Interviewer: The target is the carrier domain of nonribosomal peptide synthetase 5 from Aspergillus fumigatus.

Target sequence: DLETDTQRVLAVIWADMLGRDLNQTPISPSDRFFELGGHSLLQIKVAQAISKRWNIRPLPLKQVIRHHSLQDLSLAIDELV

Starting antibody Fv: VH: EVQLQESGPSLVKPSQTLSLTCSVTGDSDLSYFLSWIRKFPGNKLEYMGYINYAGNTFYHPSLKSRISITRDTSKNQHYLQLSSVTTEDTATYYCANIVEGYWGEGTLVTVSA VL: DIVLTQSPATLSVTPGDSVSLSCRASQSVRTNLHWYQQKSHESPRLLIKYASELESGIPSRFSGSGSGTDFTLSINSVETEDFGMYFCQQDNSELVTFGGGTKLEIK

This is the structural model for those sequences.
């Protein structure tokens, strides 16, 4: 189960990028982006979506690259907001 | 602001290695995604591959045996090497961040005996 | 590979005409379809990202629509600076591909 509002929002972003329906294939806090079918091109798109959603400047590409699980990236986002 | 500029020889002989440099200037973090794309005569575009923040690469399957994309973060430069070229490799070569839509000016490389 | 088929190959119009350019993907790319303009001796210029998002600085006469496999770039009231090549590009897959292009030329 998703534990924070940041996790829930990030799960929607990941699902959009990965083409997942969260009702059929939920994302858990420990899931890792690459294990769900992500790749480097999608990481840049995720960073763009995070920047737009939370108004984070500069683009948080480093955080997306360094934090592979939903929960770790959510914590990194919380540190930036 | 980020600027990308390709450089290298404009003429390469068949069977040699094509070597190009992409210089990145401005306030940029070279640790993120950079791609190489080429445009053939007749306006066909081909994505050649990328290098990511961690230094991992992805290559077009048809080029995988001949291509190398590398970088030198201390010089803010990325490199393309394409070995065993033929006249079919004649093209304008671009470095780019295609997700953000930033492209270099391109450099024409002609492969001719 | 995801093949992008653009049609028509050439579109001859008079300034002031409105036009639509087609891009069809061999399999769904969802909305990961982007449009570029390229004029002679210039680098590609991003016009539309994610099927319908107009890039900053691009005139509002440009618009995009579609999802899945069928996509359209529309130019409302073509201006003389709009003539050139138009390409669609998908990045739904890690292997990025481009369409063959549509040449927009003056009639």

Designer: All structures and binding outcomes here are computed, not measured.

Interviewer: The first step is HC Y53F, numbering sequentially along each chain, with HC for heavy and LC for light. This CDR-H2 tyrosine rests against target Ile65. True or false: the swap costs some binding.

Designer: False; predicted binding is retained, and the starting design remains the incumbent. Phenylalanine touches target Ile44, Leu61 and Ile65, so the hydroxyl seems dispensable beside this nonpolar patch.

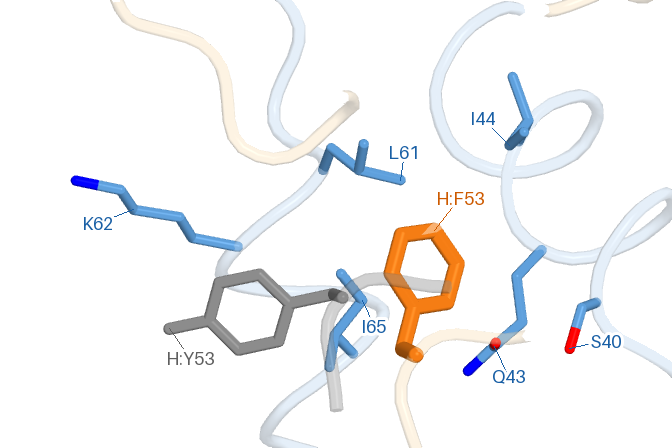
HC Y53F near target Ile44, Leu61 and Ile65, with the old side chain gray, the new one orange and target residues blue. Throughout, dashed lines are the polar contacts of just the one model drawn; the text goes by what most predictions agree on, which may be fewer bonds.

Interviewer: LC Arg30, in CDR-L1, hydrogen-bonds to the backbone of target Asp16. Does the R30K variant hold on as well?

Designer: No, it is predicted to hold less well, so arginine stays. Lysine has no reliably modelled position. It keeps the charge but probably cannot reproduce arginine's reach and hydrogen bonding.

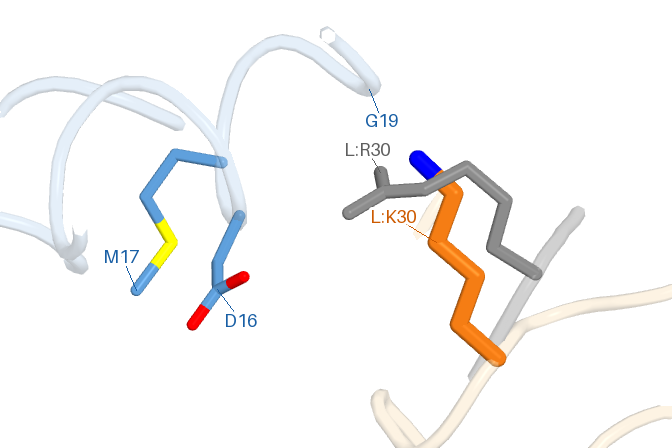
LC R30K with target Asp16, Met17 and Gly19.

Interviewer: LC Tyr50, in CDR-L2, lies against target Lys45 and hydrogen-bonds to Gln48. Is complex formation favoured or disfavoured by Y50L?

Designer: Neither, as modelled, and the incumbent stands. Leucine only grazes target Lys45, and HC Val99 loses contact with target Leu41. The contacts don't explain why these losses are tolerated.

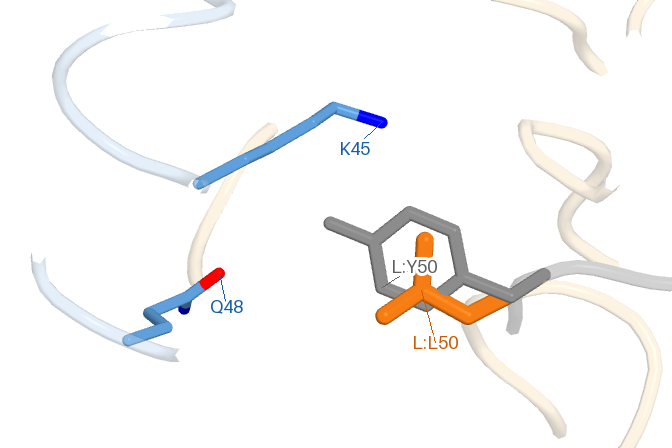
LC Y50L with target Lys45 and Gln48.

Interviewer: Back to HC Tyr53, against target Ile65. Tell me whether Y53D leaves binding better or worse.

Designer: Worse in the prediction, so tyrosine stays. Aspartate cannot be placed with confidence. Since phenylalanine is tolerated, this spot likely prefers a nonpolar ring to a short, charged group.

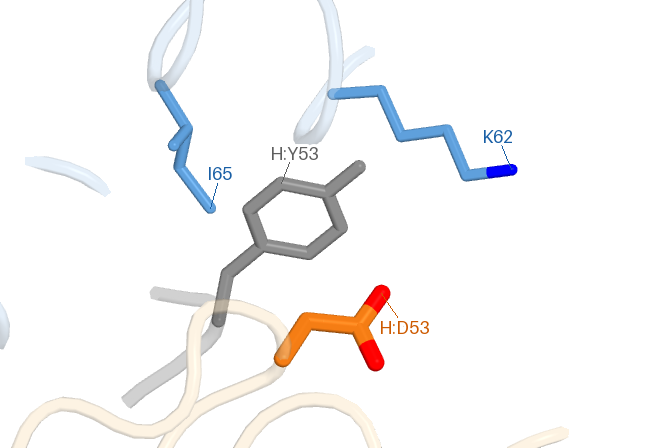
HC Y53D with target Lys62 and Ile65.

Interviewer: HC Phe33, in CDR-H1, contacts target Leu41 and Ile44. Imagine the incumbent with only F33L changed. How does its affinity compare?

Designer: Predicted affinity is higher, making this the new incumbent. Leucine keeps both contacts and adds target Ser40. Its smaller, branched side chain may fit this helical surface more comfortably than a flat ring.

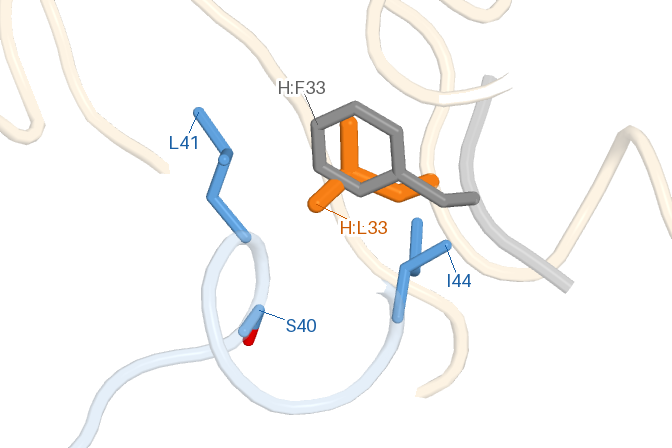
HC F33L with target Ser40, Leu41 and Ile44.

Interviewer: LC Asn32, in CDR-L1, hydrogen-bonds to target Lys45. True or false: N32H costs binding.

Designer: False; it gains predicted binding and is carried forward. Histidine keeps the hydrogen bond while pressing against target Met17 and Lys45, and the backbone of LC Asp91 gains a hydrogen bond to that lysine. The ring's added packing plausibly helps.

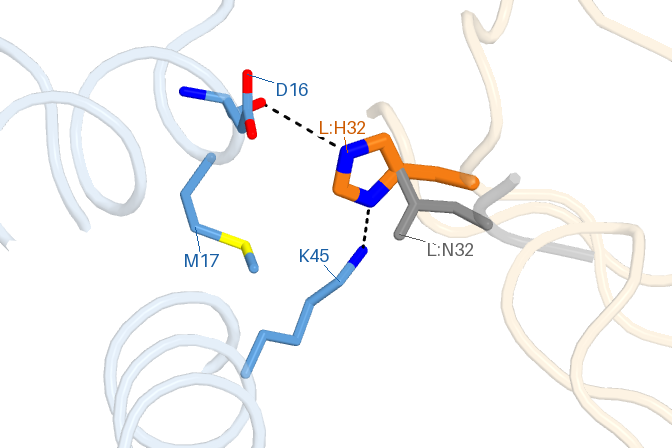
LC N32H with target Asp16, Met17 and Lys45.

Interviewer: HC Glu100, in CDR-H3, hydrogen-bonds to target Gln48 and touches Leu59. Does the E100S variant hold on as well as before?

Designer: Yes, about as well by prediction, so the incumbent is unchanged. Serine merely brushes target Gln48. Perhaps glutamate's contacts only just repay the cost of drawing its charge out of water.

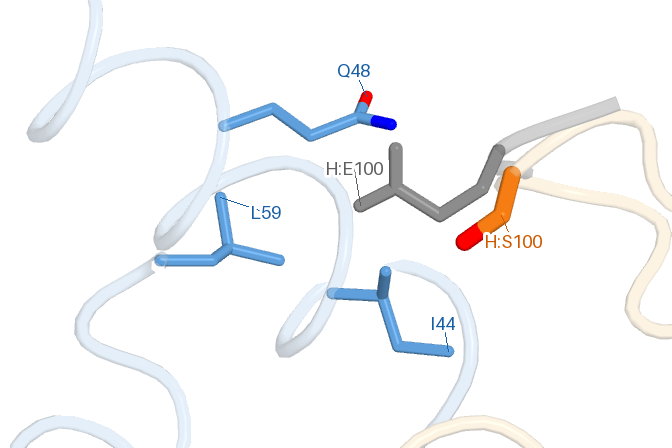
HC E100S with target Ile44, Gln48 and Leu59.

Interviewer: LC Asp91, in CDR-L3, meets target Lys45 through a salt bridge, a backbone hydrogen bond and packing. Does D91W favour or disfavour the complex?

Designer: The modelled complex is strongly disfavoured, and aspartate stays. Tryptophan contacts target Leu41, Leu42 and Lys45, and new contacts form elsewhere with target His39, Ser40 and Leu41. But the salt bridge disappears, LC His32 lets go of target Lys45, and LC Tyr50 loses its bond to target Gln48. Extra packing apparently cannot make up for stripping the lysine of its polar partners.

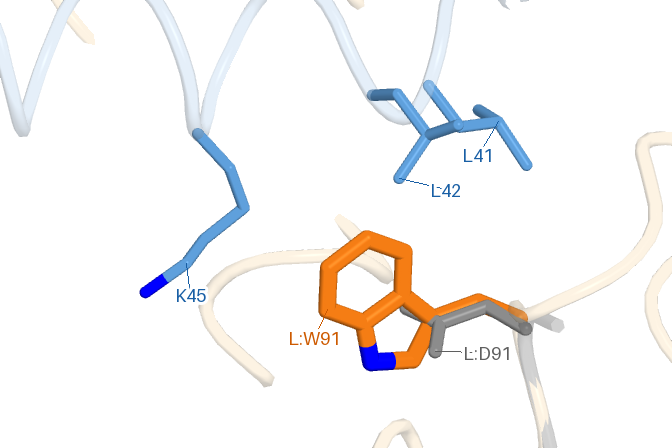
LC D91W with target Leu41, Leu42 and Lys45, the old binder laid onto the new pose.

Interviewer: HC Glu100 again, contacting target Gln48 and Leu59. Tell me whether E100D binds better or worse than the incumbent.

Designer: Worse, as computed, so it is dropped. Aspartate keeps the bond to target Gln48 but misses Leu59, and HC Tyr50 loses contact with target Leu41. Unlike serine, it may pay for a charge while also giving up packing.

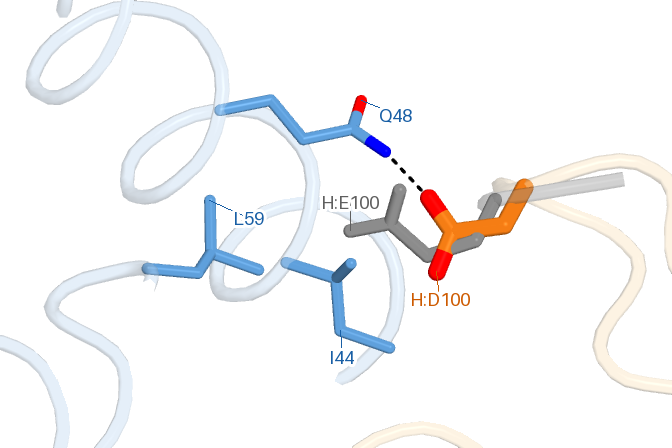
HC E100D with target Ile44, Gln48 and Leu59.

Interviewer: Imagine instead HC E100L, replacing that same partner of target Gln48 and Leu59. How does affinity compare?

Designer: It is predicted to be higher, and this becomes the incumbent. Leucine trades those contacts for packing against target Ile44. Taken with serine and aspartate, this suggests that a nonpolar contact is worth more here than the hydrogen bond, and that removing the charge alone is not enough.

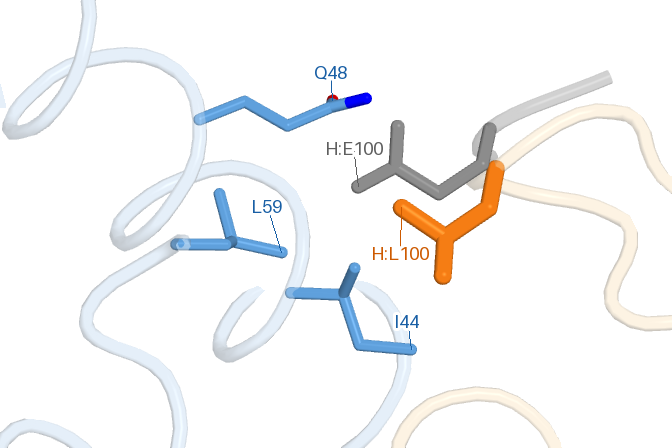
HC E100L with target Ile44, Gln48 and Leu59.

Interviewer: LC Lys49, in the framework, just skims target Gln48. True or false: K49V costs binding.

Designer: False; computed binding is about the same, and the incumbent remains. Valine makes no lasting target contact. LC His32 loses its packing against target Lys45 and LC Tyr50 its bond to target Gln48, apparently at little net cost.

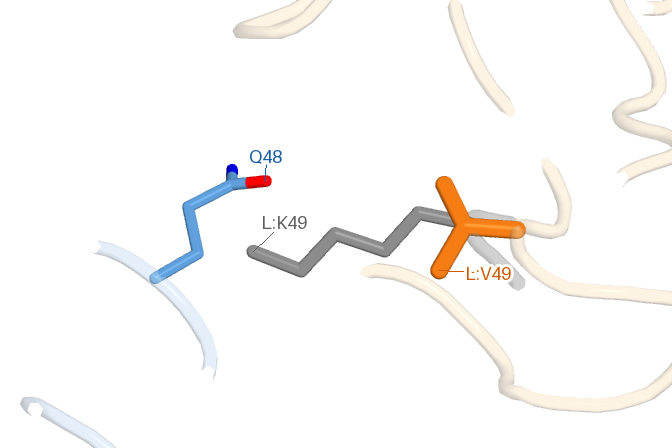
LC K49V with target Gln48.

Interviewer: HC Val99, in CDR-H3, nestles against target Leu41, Ile44 and Lys45. Does the V99L variant hold on as well?

Designer: No, its predicted hold is weaker, so valine stays. Leucine touches the same residues and even adds a backbone hydrogen bond to target Gln48, so the contacts don't explain the loss.

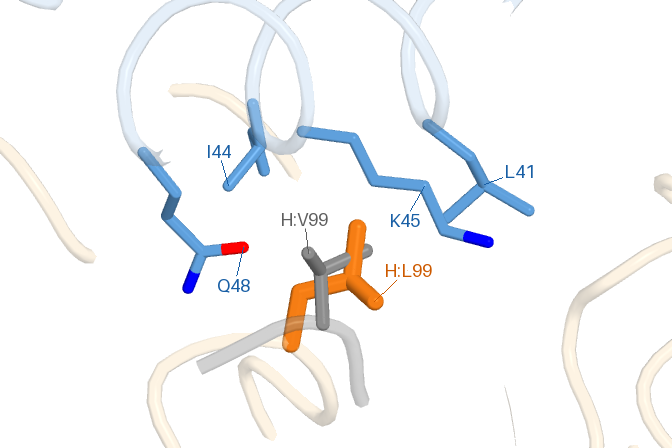
HC V99L with target Leu41, Ile44, Lys45 and Gln48.

Interviewer: LC His32 leans on target Met17 and Lys45, hydrogen-bonding to the latter. Is complex formation favoured or disfavoured by H32F?

Designer: Neither, in the prediction, so histidine stays. Phenylalanine keeps the packing without the hydrogen bond. Elsewhere, HC Tyr32 exchanges target Gln43 and Ile44 for Lys62, and HC Leu100 picks up target Gln48. A ring may be what matters most at LC position 32, though those shifts blur the comparison.

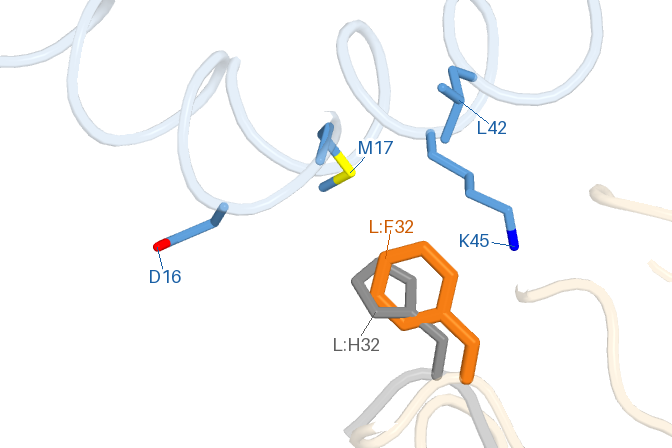
LC H32F with target Asp16, Met17, Leu42 and Lys45.

Interviewer: Back to HC Val99, on target Leu41, Ile44 and Lys45. Tell me whether V99I leaves binding better or worse.

Designer: Neither; predicted binding is about equal, and valine is kept. Isoleucine meets the same residues. Both branch at the beta carbon, unlike leucine, so that shape may suit this loop position.

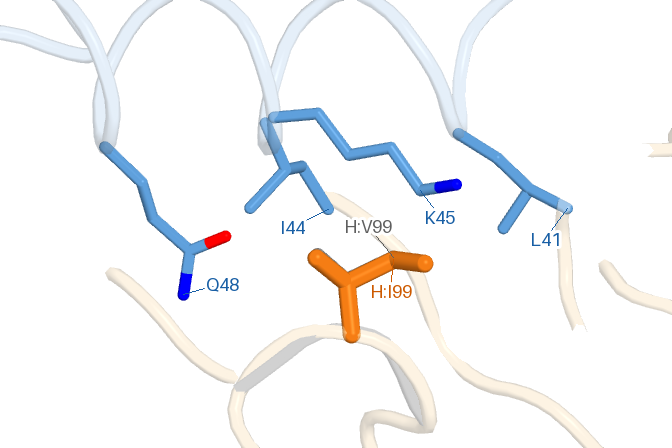
HC V99I with target Leu41, Ile44, Lys45 and Gln48.

Interviewer: LC Val96, in CDR-L3, hardly reaches target Leu41. Imagine the incumbent with V96Y alone. How does affinity compare?

Designer: Expected affinity is far lower, and the swap is discarded. Tyrosine presses on target Leu41 while HC Val99 loses its contact there. HC Asn52 gains contact with target Ser40, as do HC Val99 and Leu100 with target Gln48. Even so, the bulky ring probably crowds the centre of the interface.

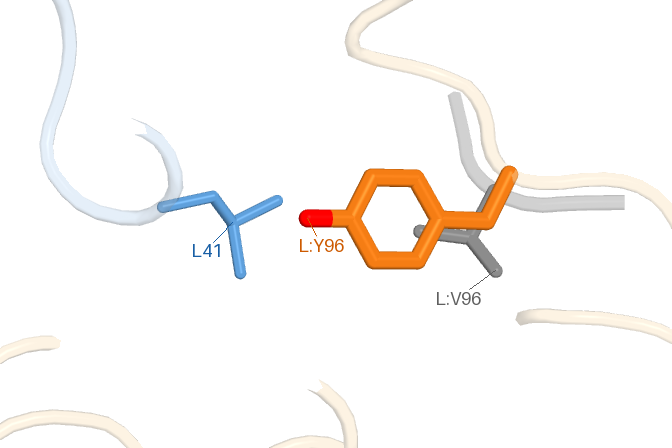
LC V96Y with target Leu41.

Interviewer: Which design is best overall?

Designer: The one carrying HC F33L, HC E100L and LC N32H. It is predicted to bind far better than the start, with a confidently modelled interface.

Final sequence: VH: EVQLQESGPSLVKPSQTLSLTCSVTGDSDLSYLLSWIRKFPGNKLEYMGYINYAGNTFYHPSLKSRISITRDTSKNQHYLQLSSVTTEDTATYYCANIVLGYWGEGTLVTVSA VL: DIVLTQSPATLSVTPGDSVSLSCRASQSVRTHLHWYQQKSHESPRLLIKYASELESGIPSRFSGSGSGTDFTLSINSVETEDFGMYFCQQDNSELVTFGGGTKLEIK

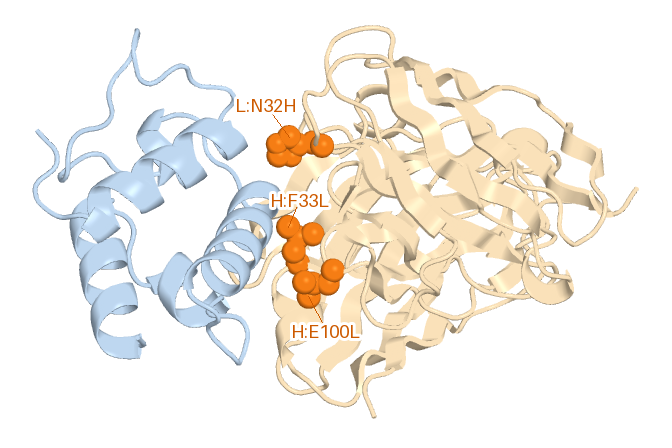
The whole final complex, target pale blue and binder pale orange, with side chains that differ from the start as orange spheres.

Interviewer: What does this target want from a binder?

Designer: The predictions favour aliphatic side chains against target Leu41 and Ile44: leucine at HC 33 and 100, and valine or isoleucine at HC 99. They favour an aromatic ring at HC 53 beside target Ile65, a patch HC Tyr32 also covers. Around target Lys45, they prefer aspartate at LC 91 and histidine or phenylalanine at LC 32, with LC Arg30 reaching target Asp16.

They argue against aspartate at HC 53 or 100, leucine at HC 99 and lysine at LC 30. Above all, they disfavour large aromatics at LC 91 and 96, where new contacts come at the expense of existing ones.